Student: Which surface of the target does this binder cover? The target is a DUF4143 domain-containing protein from Bacteroides, and the design is a 75-residue minibinder.

Target: MAKCLINMGSRFSIPAVGKALKSNENTVASYLNFLCDSYICVDVRNFSYSLKETSRSQHKCYFIDNGLVSANVFRYSPQSGSALENLVYNELRNKGYMNISFDNSKTECDFLAYKNGKAYGFQVCYELNDMNLKRELYGFELENVMLKKKILLTYNQKETYGDIEVVPFWEWVMSPPFT

Starting binder: GAKKELKKFFEEQEKRIKKSKDTPEFFYKLAKEGVEFVEKYGLPKRIGNAFKAINFIKDLKEAEKLKDYILKLVD

The predicted pose of the binder on its target:
């Protein structure tokens, strides 16, 4: 059970995890609750306008900053988009952003986060290239949410595409939160 | 206090970098040891995350900026 959830950094559903582990959905849900109640992980939900429609909506789990998170994060090399994504989640919390979610209703936006009643969009992409740039930029095209700022966090790339700022993670860490 | 020990930690790391290349392995070890320092002295998680950011820099100029930032956070 925990081995499957430890590899979380991507979207999952409780039924899909149950199938992969050959376990019923109630057992999987209980394990997720145990991990969250033990403050090992945080369960991040889909923001989608229709979030109330099913109990089978997708989840993401991020490790809370403890010994497990430190060990896992520093072992991942350039292939570790999920490790960078987990660091971004933890830093969003450190900066005081609230109601942190993801949204895949139309596009895939890694983080939708609120501060002082304003919505902010964050995309995480370890390395932007010709194959992924358009998809990552399009991720900010949320339905029914007006984003005050659009920040694309990368390993160490810095660019501007219209109203989207591409910022190296190390620089963003030093910046104050939006007010 | 912790700021004095943090300055010593950085001084030791600067000596190591002068004797070796500024490779990804060095920055990884620096970030790891920095996080361990944060845990040892009970420093805020914000400082730990700042140390983890060292694993995502290109060169020593960026490392110096993060060092200065980290030292300011302990103030």
């Amino acid at each position: 059970m925990a081995k499957c959830l430890i590899n979380m950094g991507s979207r999952f559903s409780i039924p899909a995890v149950g199938k992969a582990l050959k376990s019923n959905e109630n057992t999987v849900a209980s394990y997720l609750n145990f991990l969250c109640d033990s403050y090992i992980c945080v369960d991040v939900r889909n923001f989608s306008y229709s979030l109330k429609e099913t109990s089978r909506s997708q989840h993401k789990c991020y490790f809370i900053d403890n010994g497990l998170v430190s060990a896992n994060v520093f072992r991942y090399s350039p292939q570790s988009g999920s490790a960078l994504e987990n660091l971004v989640y933890n830093e969003l919390r450190n900066k005081g952003y609230m109601n942190i979610s993801f949204d895949n209703s139309k596009t895939e936006c890694d983080f939708l986060a609120y501060k002082n009643g304003k919505a902010y969009g964050f995309q995480v992409c370890y390395e932007l290239n010709d194959m992924n740039l358009k998809r990552e930029l399009y991720g900010f095209e949320l339905e029914n949410v007006m984003l005050k700022k659009k920040i694309l966090l990368t390993y160490n790339q810095k660019e501007t595409y219209g109203d989207i700022e591409v910022v190296p993670f190390w620089e963003w860490v030093m910046s104050p939160p939006f007010t | 206090g912790a700021k004095k020990e943090l300055k010593k930690f950085f001084e030791e790391q600067e000596k190591r970098i002068k004797k070796s290349k500024d490779t990804p392995e060095f920055f990884y070890k620096l970030a790891k040891e920095g996080v361990e320092f944060v845990e040892k002295y009970g420093l805020p998680k914000r400082i730990g995350n700042a140390f983890k950011a060292i694993n995502f820099i290109k060169d020593l100029k960026e490392a110096e900026k993060l060092k200065d930032y980290i030292l300011k956070l302990v103030d």

Tutor: It covers a largely helical patch, with hydrophobic target residues F74, L84, L87, F169, W170, V173 and M174 alongside polar ones such as D65 and E91. Every structure and binding outcome here is a computed estimate, not a measurement.

Student: The starting design is our first baseline. Are the binder substitutions K65R and Y69F likely to reinforce the interaction?

Tutor: No, they likely undermine it. On the binder's fourth helix, K65 rests against target W170, while Y69 touches M174 and hydrogen-bonds to the backbone of V173. Phenylalanine lacks the hydroxyl for that bond, but the variant cannot be placed reliably, and either substitution could be responsible.

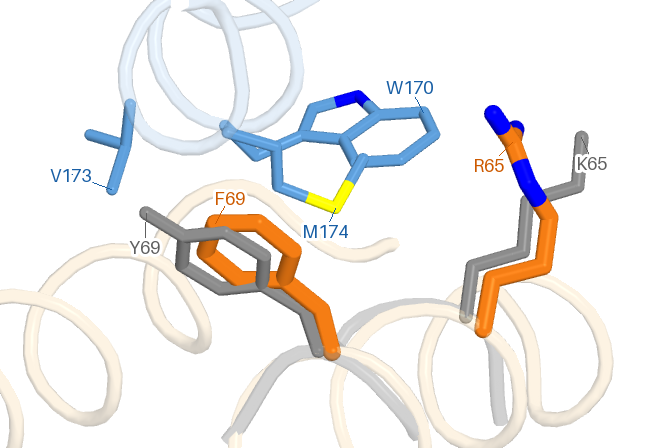
Y69F and K65R laid onto the earlier pose near target W170, V173 and M174, with old side chains gray, new ones orange and target residues blue. The close-ups each come from a single predicted structure, whose polar contacts are dashed; some don't hold up in repeat predictions, and the text doesn't count them.

Student: What is the expected outcome of A53M with Y69L?

Tutor: Binding is likely impaired. Binder A53, on the third helix, nestles against target F169, W170 and V173. Methionine may crowd that spot, while leucine gives up the Y69 hydroxyl. No dependable binding position emerges to tell these explanations apart.

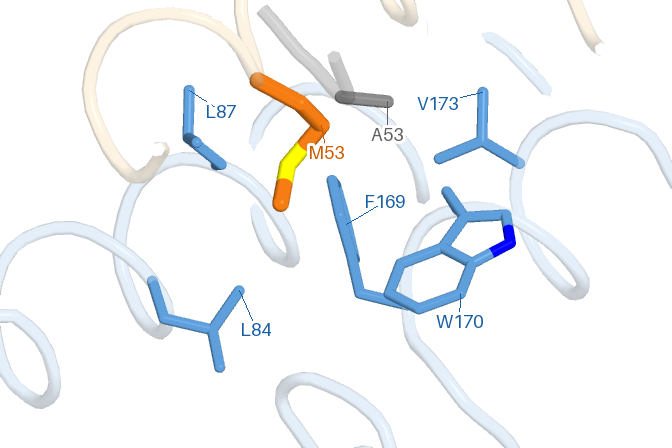
A53M beside target L84, L87, F169, W170 and V173.

Student: Is L66Q harmful or helpful to the complex?

Tutor: Harmful, by prediction. Binder L66, on the fourth helix, lies against target W170 and M174, and with glutamine the placement becomes uncertain. A polar amide is presumably a poor partner for those greasy side chains.

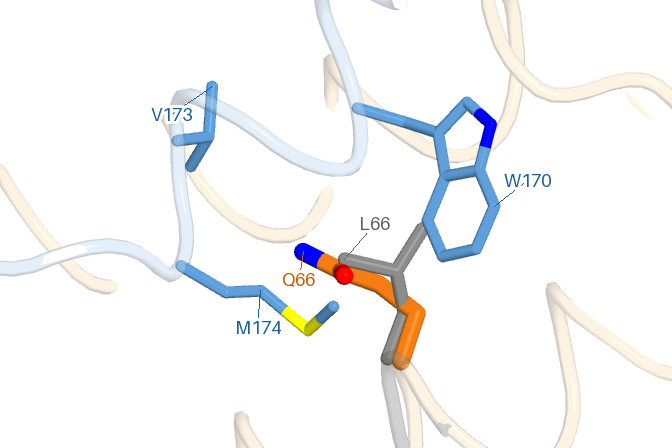
L66Q laid onto the earlier pose near target W170, V173 and M174.

Student: Is Y28F an improvement over the baseline?

Tutor: No, it is predicted to be on par. On the binder's second helix, tyrosine contacts target F74, whereas phenylalanine contacts Y76. One aromatic contact seems to stand in for another, and the baseline stays.

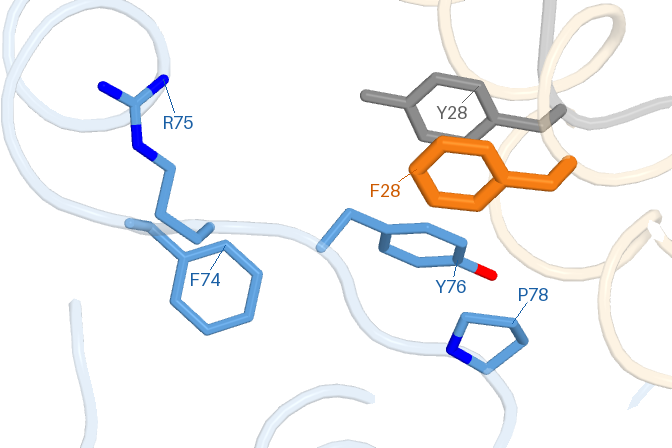
Y28F near target F74, R75, Y76 and P78.

Student: Would F56P with E62L outcompete the baseline?

Tutor: No, it would plausibly lose. Binder F56, on the third helix, sits among target L84, L87, Y155 and F169, and E62, on the fourth, lies against W170. The variant has no convincing modelled fit. Proline removes a large ring and can disrupt a helix, though E62L may contribute too.

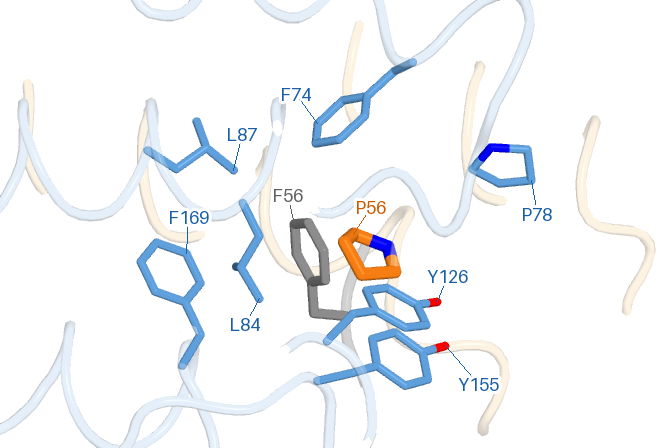
F56P near target F74, P78, L84, L87, Y126, Y155 and F169.

Student: True or false: N49A with N55S would outperform the baseline.

Tutor: False, it is expected to underperform. On the binder's third helix, N49 hydrogen-bonds to target E91, while N55 only grazes F74 and Y155. Alanine's side chain cannot make that bond, a possible cause, but the variant's position is unresolved and neither change is isolated.

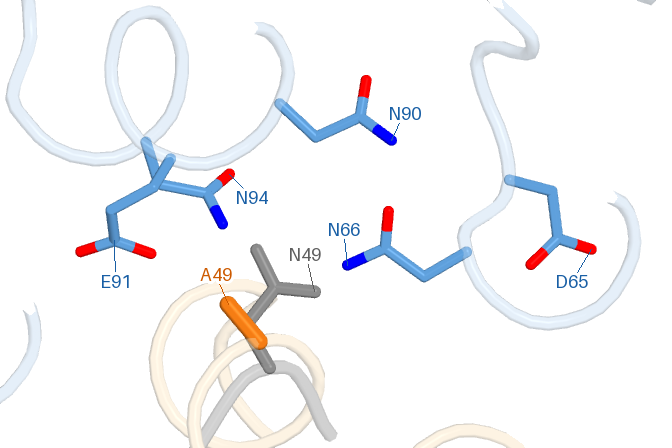
N49A near target D65, N66, N90, E91 and N94.

Student: Are F56L and Y69S likely to strengthen the interaction?

Tutor: No, they likely weaken it. Leucine offers less surface to the target's hydrophobic cluster around L87 and F169, and serine is probably too short to reach V173 and M174. The variant finds no trustworthy placement, so their shares are unknown.

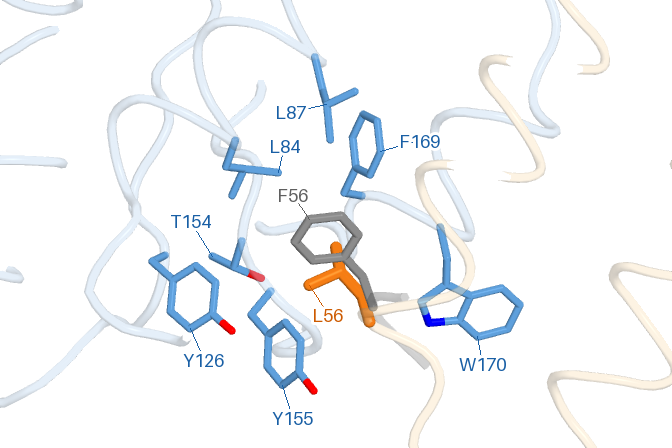
F56L laid onto the earlier pose near target L84, L87, Y126, T154, Y155, F169 and W170.

Student: What should we expect from K45S?

Tutor: Likely improved binding. On the binder's third helix, K45 only brushes target I64, D65 and N94. Serine settles against D65 and N66 and hydrogen-bonds to the D65 backbone, while binder K32 gains contact with F74. A small polar residue may fit this edge better. This becomes the baseline.

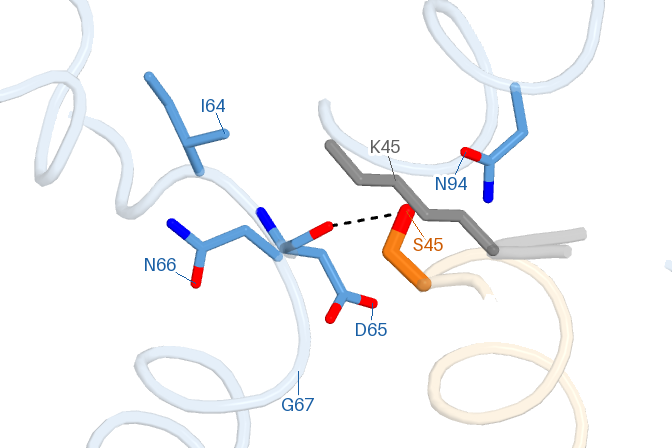
K45S beside target I64, D65, N66, G67 and N94.

Student: Does K52F help or harm the complex?

Tutor: It is predicted to help, and is carried forward. Binder K52, on the third helix, touches target F74 and L87. Phenylalanine keeps both and adds V69, S70 and V73, suggesting that a ring fills this mostly nonpolar hollow better. Binder E39 also reaches N66 and F56 reaches Y126. S45 loses its D65 contacts, so that hydrogen bond appears dispensable.

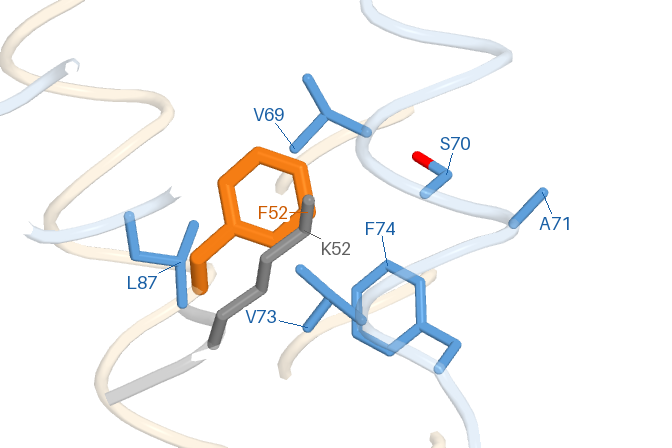
K52F among target V69, S70, A71, V73, F74 and L87.

Student: Is Y28K with N55A an improvement?

Tutor: Yes, a predicted improvement, and both join the baseline. Binder K28 still touches target F74 but loses the tyrosine's hydrogen bond to its backbone. A55 only skims F74 and Y155, where asparagine rested on F74, and binder K58 loses contact with N156. These losses do not explain the gain, and neither substitution can be credited alone.

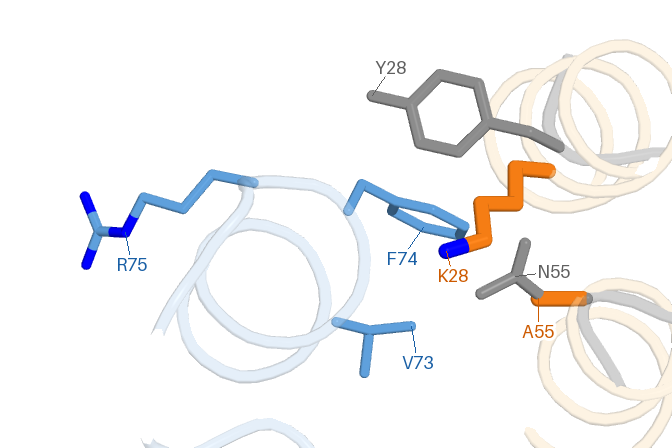
Y28K and N55A near target V73, F74 and R75.

Student: Would P24K with K32L outcompete that baseline?

Tutor: Yes, plausibly it would, and both are kept. On the binder's second helix, K24 reaches target Q79, where proline had no lasting contact. L32 keeps the lysine's contact with F74, and its nonpolar side chain may suit the ring better. Binder E36 gains a salt bridge with R75 and V35 meets N66, although E39 leaves N66 for the like-charged D65 and F52 loses V73. The credit belongs to the pair.

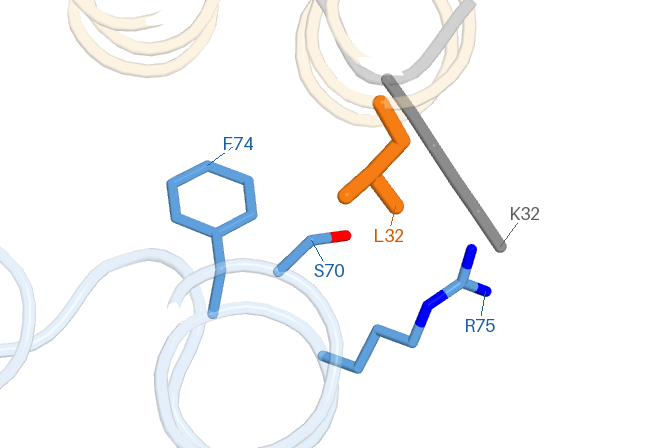
K32L beside target S70, F74 and R75.

Student: True or false: S45A with Y69L would beat the baseline.

Tutor: False, it is predicted to do far worse. Binder position 45 stays in faint contact with target N66 and N94. L69 keeps M174 but loses both the contact and the backbone hydrogen bond with V173, and the salt bridge from binder E36 to R75 disappears. Losing tyrosine is the likelier cause, since every variant replacing it fares worse, but each also carries a second substitution.

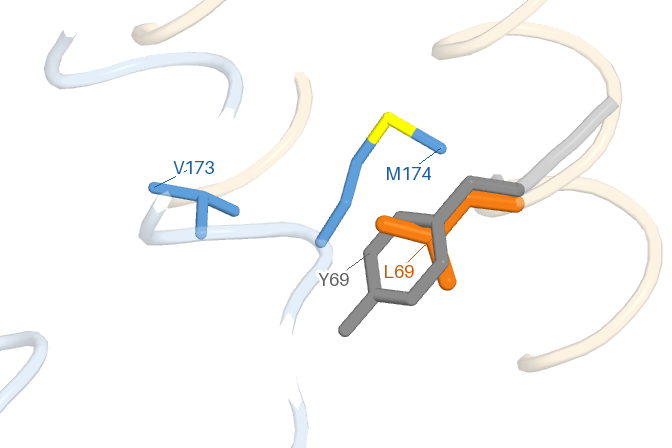
Y69L beside target V173 and M174.

Student: Is P44S likely to reinforce the interaction?

Tutor: No, it likely leaves it as is, so the baseline stands. Proline in this binder loop makes no consistent target contact, and serine just brushes N66. Binder S45 gains a hydrogen bond to N94 while E36 loses its salt bridge with R75, perhaps an even trade.

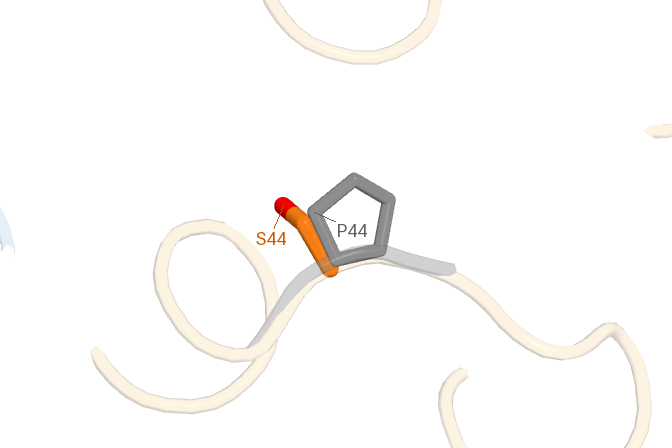
P44S, with no target residue close enough to be drawn.

Student: How is I57V expected to compare with the baseline?

Tutor: Likely comparable, and it is not kept. Both residues rest on target W170 from a binder loop, so the smaller branched side chain seems sufficient. Binder N49 swaps its hydrogen bonds to E91 and the L87 backbone for one to N66, and E62 gains one to W170.

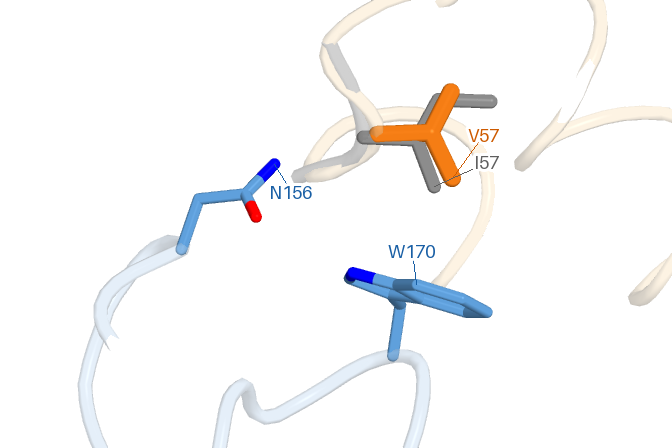
I57V near target N156 and W170.

Student: Are A55L and K58D harmful or helpful?

Tutor: Neither; the prediction is roughly neutral, and the baseline stays. Binder A55 now touches target F74 and makes a backbone hydrogen bond to Q79, whereas leucine only skims V73, P78 and Y155. In the binder's loop, D58 hydrogen-bonds to Y155 and N156, where lysine only grazed N156. Binder K24 also bonds to Y155, but E36 loses R75. Gains and losses may cancel.

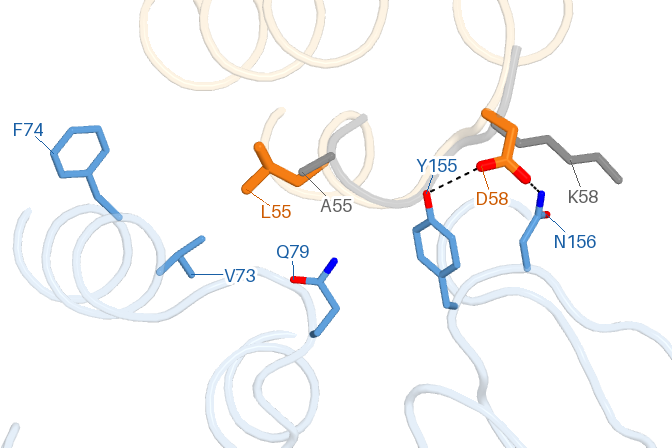
A55L and K58D near target V73, F74, Q79, Y155 and N156.

Student: Is F52K an improvement on the baseline?

Tutor: No, it is a predicted step backward. Binder F52 contacts target N66, V69, S70, F74 and L87. Lysine keeps F74 and L87, forms a salt bridge with D65 and hydrogen-bonds to S70, but gives up N66 and V69. Binder E39 loses both its unfavorable approach to D65 and a hydrogen bond to the G67 backbone. Together with K52F, this suggests that filling the hollow matters more than pairing charges.

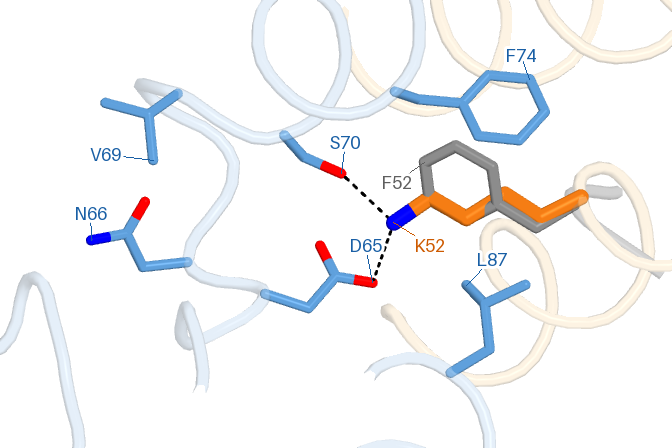
F52K near target D65, N66, V69, S70, F74 and L87.

Student: Would F52W with A55G outcompete the baseline?

Tutor: No, it would plausibly lose. Binder W52 keeps target V69, S70 and L87 but loses N66 and F74. G55 gives up F74 and the Q79 hydrogen bond, and E36 again loses R75. Tryptophan may be too bulky, or glycine may loosen the helix; this trial cannot separate them.

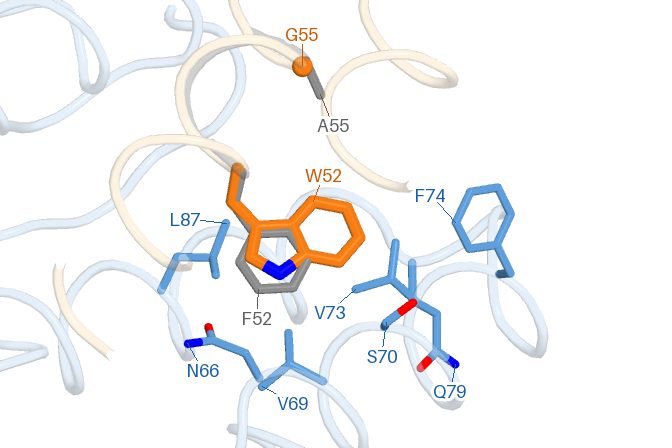
F52W and A55G near target N66, V69, S70, V73, F74, Q79 and L87.

Student: Which design comes out best overall?

Tutor: The one carrying P24K, Y28K, K32L, K45S, K52F and N55A. It is predicted to bind far better than the start, with a confidently modelled interface.

Final binder: GAKKELKKFFEEQEKRIKKSKDTKEFFKKLALEGVEFVEKYGLPSRIGNAFFAIAFIKDLKEAEKLKDYILKLVD

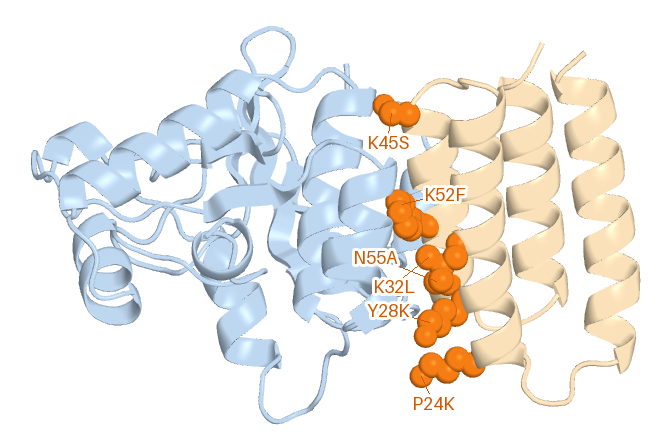
The final complex, with the target pale blue, the binder pale orange and side chains that differ from the start as orange spheres.

Student: So what does this target want from a binder?

Tutor: The predictions favor a well-fitted hydrophobic center. Single substitutions give the clearest evidence: phenylalanine over lysine at binder position 52, against target V69, F74 and L87; leucine over glutamine at 66, against W170 and M174; and serine over lysine at 45, on the polar edge.

Paired substitutions suggest, less firmly, keeping binder F56 in the cluster around target L84, L87 and F169, a small A53 beside W170, N49 for hydrogen bonding, and Y69 for the V173 backbone. Binder K24 with L32, and K28 with A55, are favored as pairs around target F74 and Q79. Binder positions 44 and 57 tolerate the changes tried.

The predictions argue against putting polar side chains on the hydrophobic patches or trading close packing for a salt bridge. More tentatively, they disfavor shrinking the binder's aromatic residues at 56 and 69 or enlarging its residues at 52 and 53.